Designing a Minibinder Against a CUB Domain-Containing Protein

A lysine sits in a strand made otherwise of isoleucine and glycine, so a binder at this site meets a positive charge in a largely nonpolar setting. The target is a CUB domain-containing protein from Laurasiatheria, and the binder is a 90-residue minibinder. Nothing here was measured in a laboratory: the structures and the effects on binding are all computed predictions.

Target sequence: MKLGSAILWALLLSTATLVSGAWNRRSRSCGGVLRDPPGKIFNSDGPQKDCVWTIKVKPHFHVVLAIPPLNLSCGKEYVELLDGPPGSEIIGKICGGISLVFRSSSNIATIKYLRTSGQRASPFHIYYYADPEGKWPGIGTRSWALPCSCLAVWGMGMRLCP

Starting binder sequence: QEFPSYEERFEQFLEALRNPEYIKNVPIGEDEIFFEVGPDEEAAKEALKRAQEAFEEVRKKHPELLKNYRVRARKSKKSGRYYIYLTVEE

A model of the two together, with the target as the first chain:
Amino acid sequence: MKLGSAILWALLLSTATLVSGAWNRRSRSCGGVLRDPPGKIFNSDGPQKDCVWTIKVKPHFHVVLAIPPLNLSCGKEYVELLDGPPGSEIIGKICGGISLVFRSSSNIATIKYLRTSGQRASPFHIYYYADPEGKWPGIGTRSWALPCSCLAVWGMGMRLCP
Amino acid sequence: QEFPSYEERFEQFLEALRNPEYIKNVPIGEDEIFFEVGPDEEAAKEALKRAQEAFEEVRKKHPELLKNYRVRARKSKKSGRYYIYLTVEE
Repeated sequence: MKLGSAILWALLLSTATLVSGAWNRRSRSCGGVLRDPPGKIFNSDGPQKDCVWTIKVKPHFHVVLAIPPLNLSCGKEYVELLDGPPGSEIIGKICGGISLVFRSSSNIATIKYLRTSGQRASPFHIYYYADPEGKWPGIGTRSWALPCSCLAVWGMGMRLCP
Repeated sequence: QEFPSYEERFEQFLEALRNPEYIKNVPIGEDEIFFEVGPDEEAAKEALKRAQEAFEEVRKKHPELLKNYRVRARKSKKSGRYYIYLTVEE
């Protein structure tokens, strides 16, 4: 029942500092199609049970999702990651705990948020980027930045910010 | 700030595997602990070995709680990328 972990405490503190009523109204939407990487989605409480974000990038690019530890009520709400449009292969389900990176096989990825009836939706952010077609070589110049200083350096393969 | 590196994220994943209170909230079906390694099979084998070792440390301490849990690797047919999961088997 209790999610008593040092990781969860750090996540709670982090999310509390980001919660504000000043966010863009459009970014509070439950789902939609997103085409402008880099960017982020965020979830907030609302009337719908399921929210579906489909991220589409240019052909020959891949979607990369950077997912900070989520603070969801495990067993009552979760996020599904799909490799493609809605209905595609589910890569995994997340309720929280760790930072994750996911790279799609095509130019489309889907994030689906689900909760049980009556569950208040937990706020969270997921960042998305476009990554070019190709191998994942070990070049040390690629970086990923969070929203306040987001810098994406295109190179060969995926490298995350140091 | 900067998003955690692969190594930092992998260490978080290992820490989660070592935490029985966190693991018990991974119910059969809907909630998972997983990590994306990438396309390199040898990296996936090494990561799987380390994850299995980390998990066995905690399973030895909590054998009844964790007896049906397994750390497994999966290769996505669509992407060819390897993932490591903590799963529950009956």

The lysine is the target's K93, with I91, G92 and I94 beside it. Nearby lie the nonpolar target residues A66, I67, L100, V101 and F102, while the loops add S99, D83 and E89. In the starting model, the binder's N-terminal loop placed F3 against A66, I67, P68, S99 and V101. Its helix 1 reached S99 through R9 and Q12, and its three strands lay near K93, I91 and E89. This design was the first incumbent, and a variant replaced it only when predicted to bind more tightly.

The first variant carried E32Y and E36W, both in the binder's strand 1. It was predicted to bind much more weakly, and the incumbent stayed. E32 had paired with K93, backbone to backbone, while E36 had rested on F102 and used its side chain to hydrogen-bond the backbone of R103. The variant's model settled on no reliable placement, so its new contacts could not be read. Tryptophan lacks the acidic group of E36, which may have cost the contact at R103, but the two mutations were not separated.

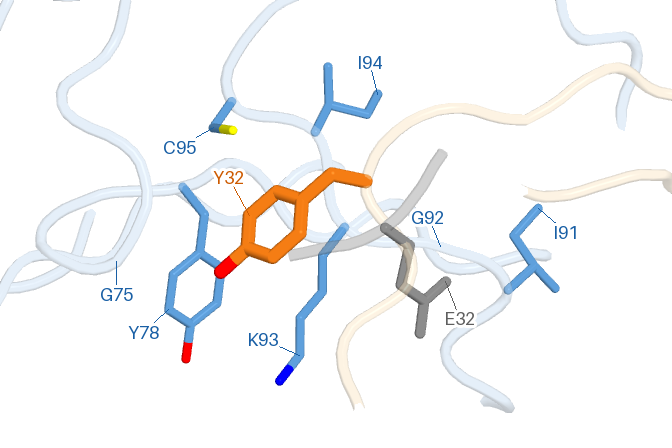
Close-up of E32Y, with the old side chain in gray, the new one in orange, and target residues including K93, I91 and I94 in blue. Throughout, dashed lines are the polar contacts of just the one model drawn; a bond that most other predictions lack is treated as absent in the text.

The next variant made one mutation, N19L, in the loop after helix 1. The calculation strongly disfavored it, and N19 was retained. N19 had no lasting contact with the target, and the variant's predicted position was too uncertain to interpret. The contacts therefore do not explain the loss.

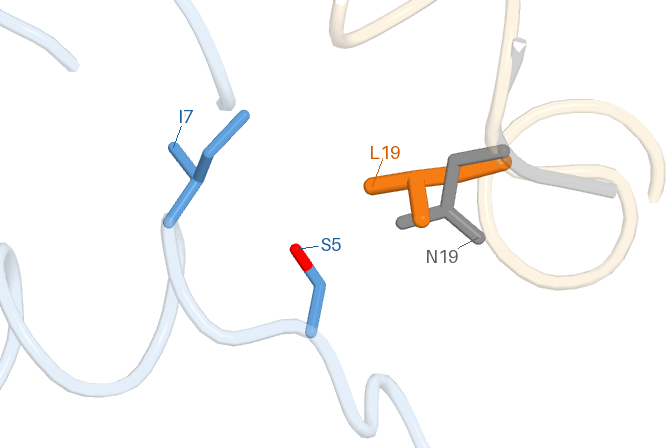
N19L laid onto the earlier design's pose, with target residues S5 and I7.

E2D, in the N-terminal loop, was then combined with E32K in strand 1. Together they were predicted to diminish binding greatly, and neither was kept. E2 had only grazed W144, whereas E32 had held its backbone pairing with K93. No trustworthy arrangement emerged for the variant. Lysine at position 32 would put a second positive charge near K93, a plausible source of repulsion, though E2D was changed at the same time.

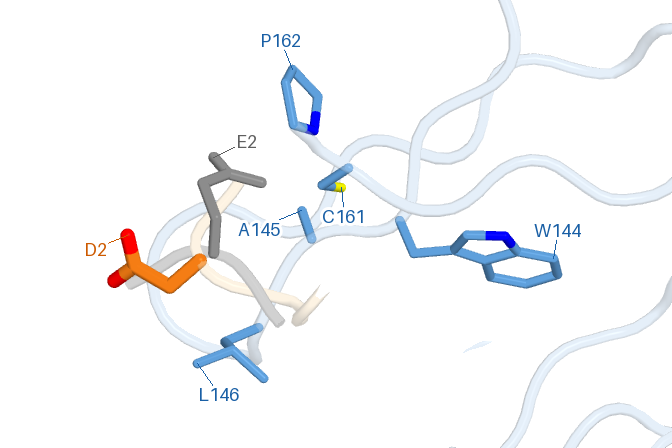
E2D laid onto the earlier design's pose, with target residues including W144, A145 and L146.

Another variant paired K78R in strand 2 with Y85I in strand 3. It was predicted to bind far more weakly, so K78 and Y85 remained. In the incumbent, both side chains made hydrogen bonds to the target's backbone, K78 at D83 and Y85 at I91. The replacement contacts could not be modelled with confidence. Isoleucine's side chain cannot form a hydrogen bond, so losing the one at I91 may have contributed; the effect of K78R alone is unknown.

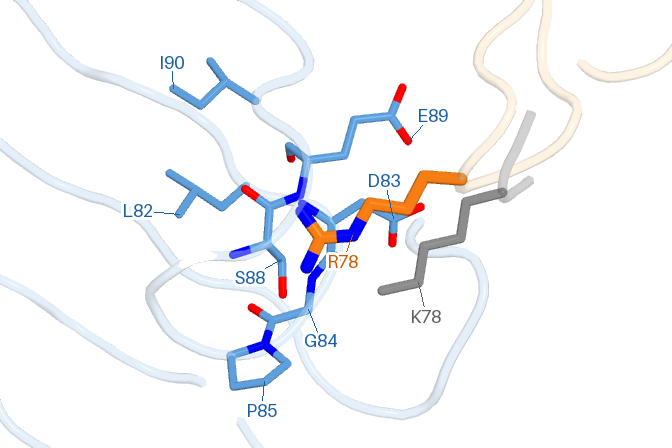
K78R laid onto the earlier design's pose, with target residues including D83, E89 and I90.

The mutation F34D, in strand 1, was tested alone. The calculation disfavored it, though less severely than the variants before it, and F34 stayed. The phenylalanine had lain against G92, I94 and L100. The aspartate kept no steady contact, and the binder adopted a different pose. A charged side chain is poorly suited to replace an aromatic one among nonpolar neighbors, which probably accounts for at least part of the loss.

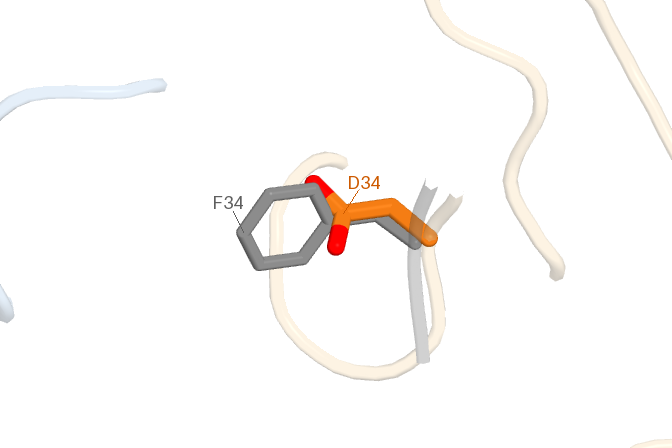
F34D, with the old binder laid onto the new pose and no target residue close enough to be drawn.

At the very start of the chain, Q1G and E2P were introduced together. This variant was predicted to bind more tightly and became the incumbent. The original side chains had made only glancing contact with L146 and W144, and the new ones made no lasting contact. The pose shifted, however, and the binder's E30 gained a salt bridge with K93. That pairing of opposite charges may have helped, but the contacts do not show which mutation mattered.

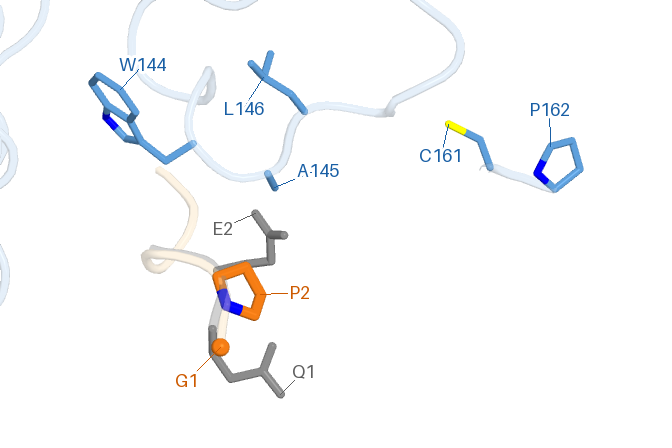
Close-up of Q1G and E2P, with target residues including W144, A145 and L146.

With G1 and P2 in place, the next variant added E32Q and I33L in strand 1. Binding was predicted to be far weaker, and both mutations were dropped. E32 had rested on K93, while Q32 only brushed it; I33 had touched nothing steadily, while L33 made slight contact with I98. As the pose shifted, the backbone of F3 gained a hydrogen bond to S143, and R81 lost its contact with R103. These modest changes do not explain so large a loss.

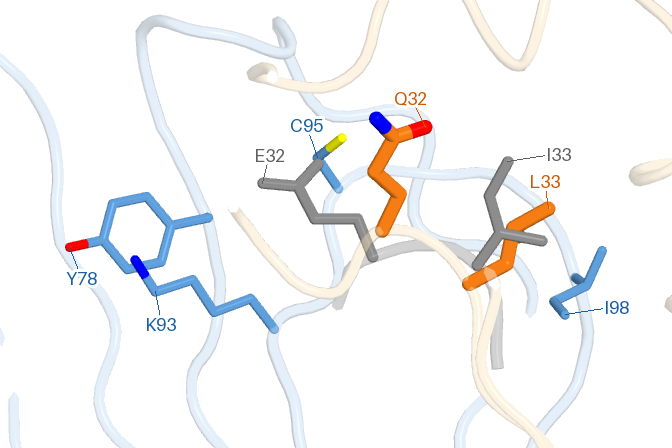
Close-up of E32Q and I33L, with target residues K93, C95, I98 and Y78.

Three mutations came next: F3Y in the N-terminal loop, F13W in helix 1 and P27T in the loop before strand 1. The set was predicted to weaken binding greatly, and the incumbent stood. F3 had covered A66, I67, P68, S99 and V101, but Y3 moved to Y129. W13 gained firmer contact with I98, while T27 lost P27's light touch on C74 and G75. Elsewhere, F34 reached I91 and R81 reached S105, but R9 left S99 and L100, and Q12 lost a hydrogen bond to S99. Tyrosine's added hydroxyl may have suited the nonpolar patch less well, though the combination does not isolate F3Y.

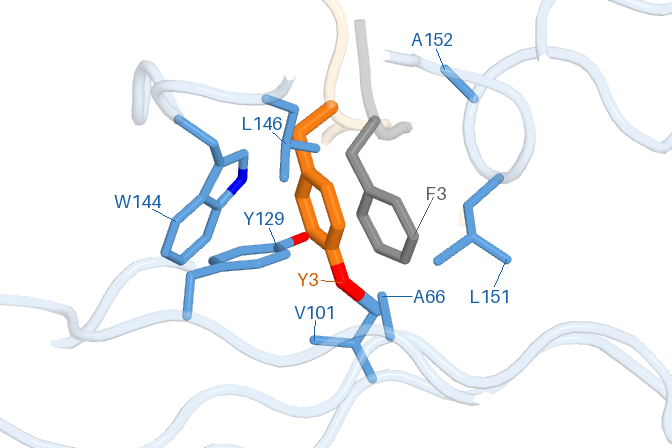
F3Y, with the old binder laid onto the new pose and target residues including A66, V101 and Y129.

I33L was then tried by itself. It too was predicted to bind much more weakly, and I33 was kept. The isoleucine had no steady partner on the target, whereas the leucine settled against I98. P2 also gained W144 and F3 gained V64, but F3 gave up I67, P68 and S99. Isoleucine and leucine have the same size and similar polarity, so the displaced F3 is a likelier cause than the chemistry of the new side chain.

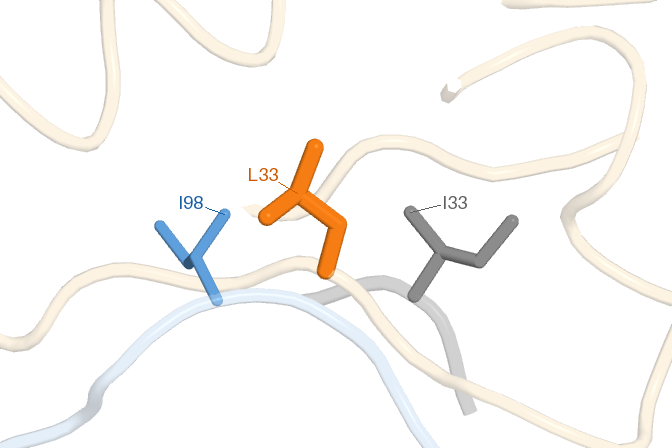
Close-up of I33L, with target residue I98.

E32Q returned alongside Y83F in strand 3. The calculation strongly disfavored the pair, leaving the incumbent unchanged. Q32 formed a backbone-to-backbone pairing with K93, and F83 kept I91 while adding F102. P27 gained G75 and F34 gained L81. Against this, F3 lost S99, R9 lost L100, and the side chain of Q12 lost its hydrogen bond to the backbone of S99. The losses around S99 may have outweighed the gains, but neither mutation can be blamed separately.

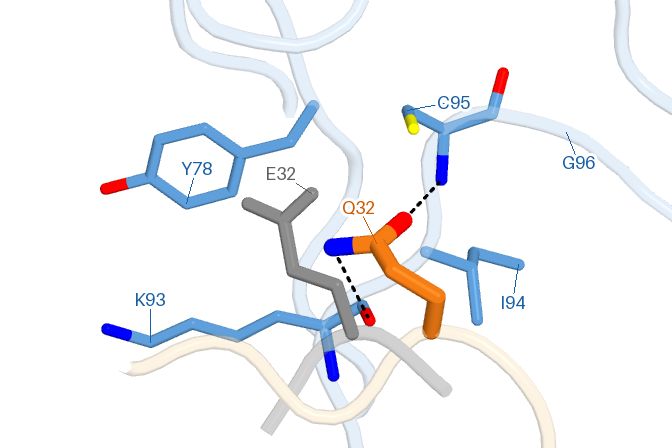
Close-up of E32Q, with target residues including K93, I94, C95 and G96.

The next variant joined D31E, in the loop before strand 1, to I33L. It was predicted to bind far less tightly, and neither mutation was adopted. D31 had paired with K93 through the backbone, while E31 made only light contact there. L33 skimmed I98, and F34 gained I91. The salt bridge between E30 and K93 disappeared, and losing that attraction may have added to the cost. I33L had already been unfavorable alone, so the share due to D31E is unclear.

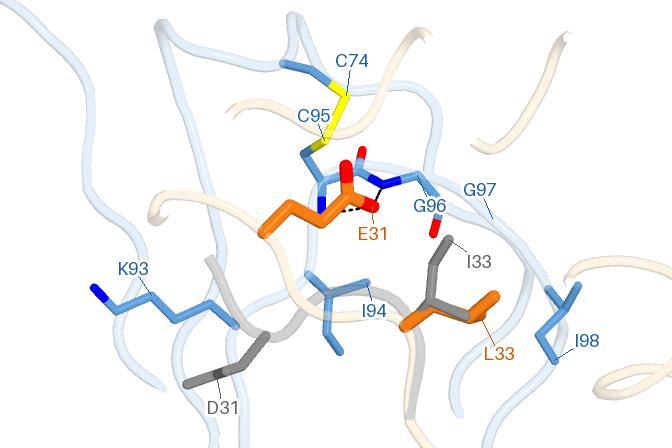
D31E and I33L, with the old binder laid onto the new pose and target residues including K93, C95 and I98.

F3L, in the N-terminal loop, and Y83E, in strand 3, were combined in another variant. Together they were predicted to diminish binding severely, and F3 and Y83 remained. F3 had its broad contact from A66 to V101, and Y83 lay against I91. The model gave no dependable view of what replaced them. A charged glutamate would be a poor match for nonpolar I91, while leucine would remove the ring of F3; either could have contributed.

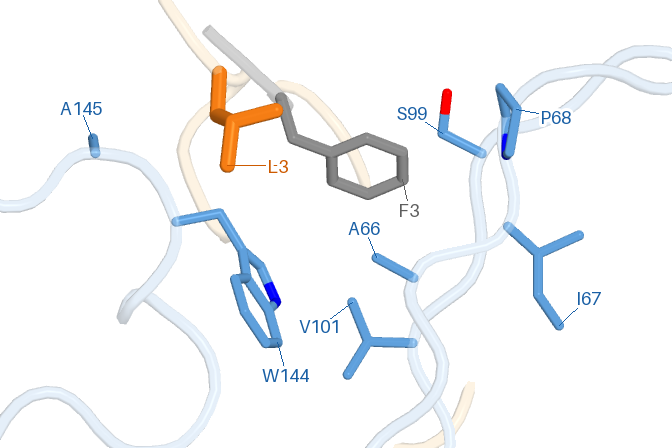
F3L laid onto the earlier design's pose, with target residues including A66, I67, P68 and V101.

E32Q and I33L appeared again, now with F34L, making three consecutive mutations in strand 1. This variant was predicted to bind more tightly, and all three entered the incumbent. L33 now lay against I91, G92 and L100 and paired with K93 through the backbone. L34 lightly touched I98, S99 and L100, and Q32 skimmed K93, I94, C95 and G96. Y22 gained a backbone pairing with G97, and the backbones of K77 and K78 gained hydrogen bonds to E89. F3 lost I67, P68 and S99, so that loss was not decisive here. Because E32Q and I33L had failed together on the same background, the comparison credits F34L with the improvement in their company, perhaps because L33 took over nonpolar contacts once made by F34.

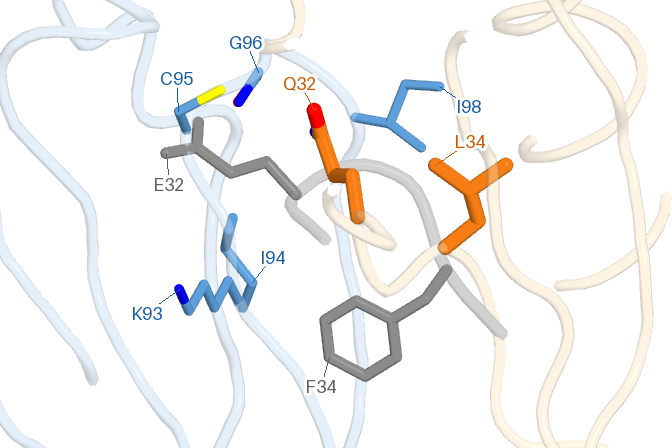
E32Q and F34L, with the old binder laid onto the new pose and target residues including K93, C95 and I98.

V26T, in the loop before strand 1, was next paired with Y85Q in strand 3. The variant was predicted to bind much more weakly and was set aside. V26 had made slight contact with C74. Y85 had both lain against I91 and hydrogen-bonded its backbone through the side chain. The new arrangement could not be placed reliably. Glutamine can form hydrogen bonds but lacks an aromatic ring, so poorer contact with I91 is one possible reason, with V26T a confounding change.

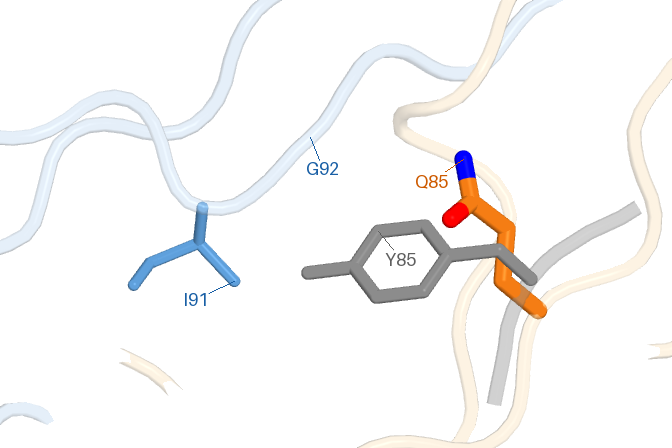
Y85Q laid onto the earlier design's pose, with target residues I91 and G92.

In helix 1, F13M was tested alone. It was predicted to boost binding, and M13 joined the incumbent. The phenylalanine had only brushed I98, and the methionine had no steady target contact. The pose shift restored F3's contacts with I67, P68 and S99, at the price of A16's contact with I98, Y22's backbone pairing with G97 and a backbone hydrogen bond from K77 to E89. The recovered nonpolar contact at F3 may explain the gain, making the benefit indirect.

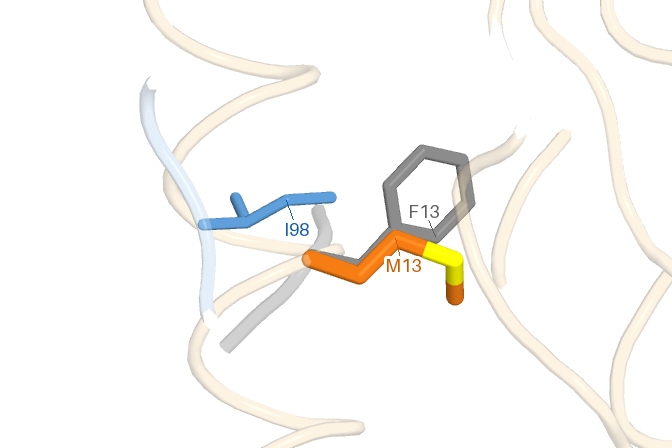
Close-up of F13M, with target residue I98.

R81W, in strand 3, followed. Its predicted binding was about the same as the incumbent's, so R81 was retained. The arginine had sat near R103, a residue of like charge, whereas the tryptophan lay against W144. K77 regained its backbone hydrogen bond to E89, but the side chain of Q12 lost its bond to the backbone of S99. Relief from repulsion and new aromatic contact may have been offset by that loss.

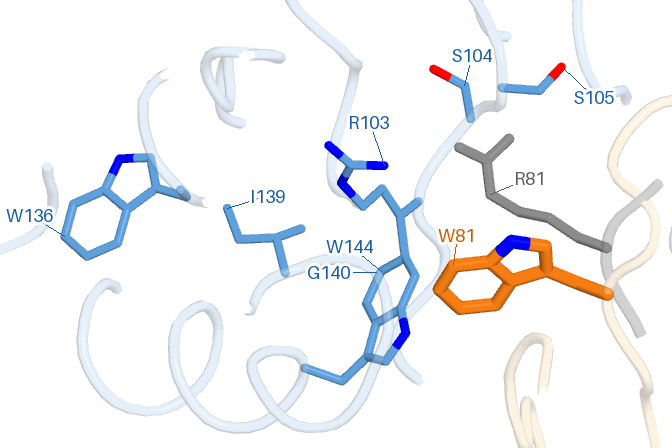
Close-up of R81W, with target residues including R103, W136 and W144.

L65E, in a loop, and S76R, in strand 2, were then made together. The calculation favored this variant, and both mutations were carried forward. Position 65 had no steady target contact before or after, while S76 lost a hydrogen bond to E89 when it became arginine. Elsewhere P27 reached C95, and K78 came to rest on E89, its side-chain hydrogen bond moving from the backbone of D83 to that of I90. Attraction between K78 and the oppositely charged E89 may have helped, but the contributions of L65E and S76R remain unresolved.

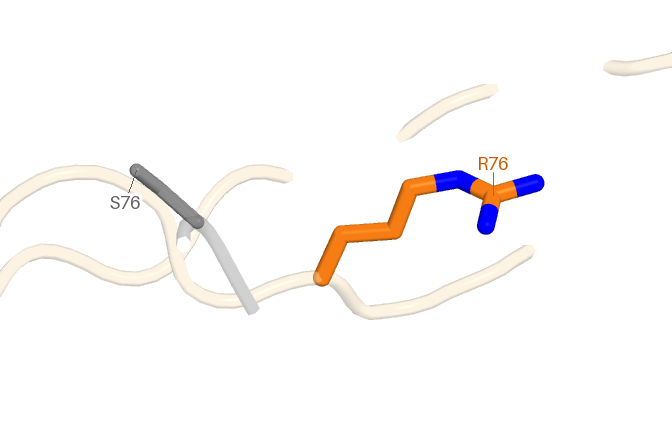
S76R, with the old binder laid onto the new pose and no target residue close enough to be drawn.

Position 81 was revisited with R81A. Predicted binding was again essentially unchanged, and the incumbent kept R81. The small alanine lay against W136 rather than near R103. F3 gained L146, Y22 gained G97 and E36 gained R103, while P27 lost C95 and K78 lost both E89 and its bond to the backbone of I90. Gains and losses may have balanced. With W81 and A81 both neutral, the charge at this position appears to matter little.

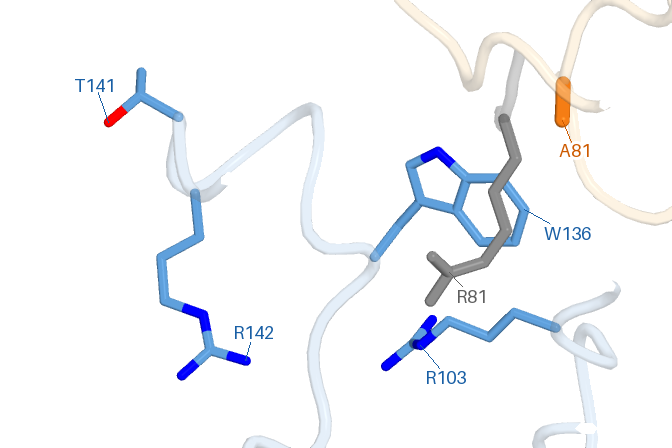
Close-up of R81A, with target residues R103, W136, T141 and R142.

The best design overall was therefore the incumbent carrying Q1G, E2P, F13M, E32Q, I33L, F34L, L65E and S76R. It was predicted to bind much more tightly than the starting binder.

Best design sequence: GPFPSYEERFEQMLEALRNPEYIKNVPIGEDQLLFEVGPDEEAAKEALKRAQEAFEEVRKKHPEELKNYRVRARKRKKSGRYYIYLTVEE

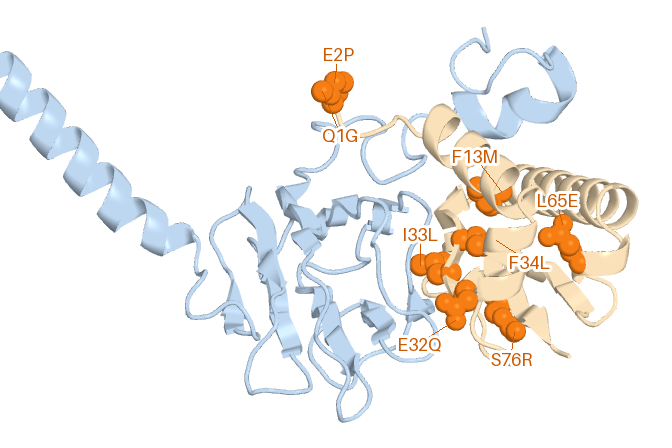
The whole final complex, with the target in pale blue, the binder in pale orange, and side chains that differ from the start shown as orange spheres.

The predictions favor a binder that meets this target with nonpolar side chains at its center and well-placed polar groups around them. F3 covers A66, I67, P68, S99 and V101; tyrosine and leucine there appeared only in losing combinations, so phenylalanine is the safer choice. In strand 1, leucines at 33 and 34 work as a set with Q32, while I33L alone and the acidic F34D were disfavored. An acid at position 30 can pair with K93, and E36 suits F102 and the backbone of R103.

On the other strands, K78 serves E89 and the nearby backbone, while Y83 and Y85 meet I91, with Y85 also bonding its backbone. Replacements at these three positions failed only in combinations, so keeping them is prudent rather than proven necessary. R9 and Q12, which reach S99, were never varied. Position 81 tolerates change, and M13 is favored despite making no direct contact. What to avoid is a charge set against the nonpolar surface, extra positive charge beside K93, and the assumption that a residue without contacts is free to change: N19L was strongly disfavored.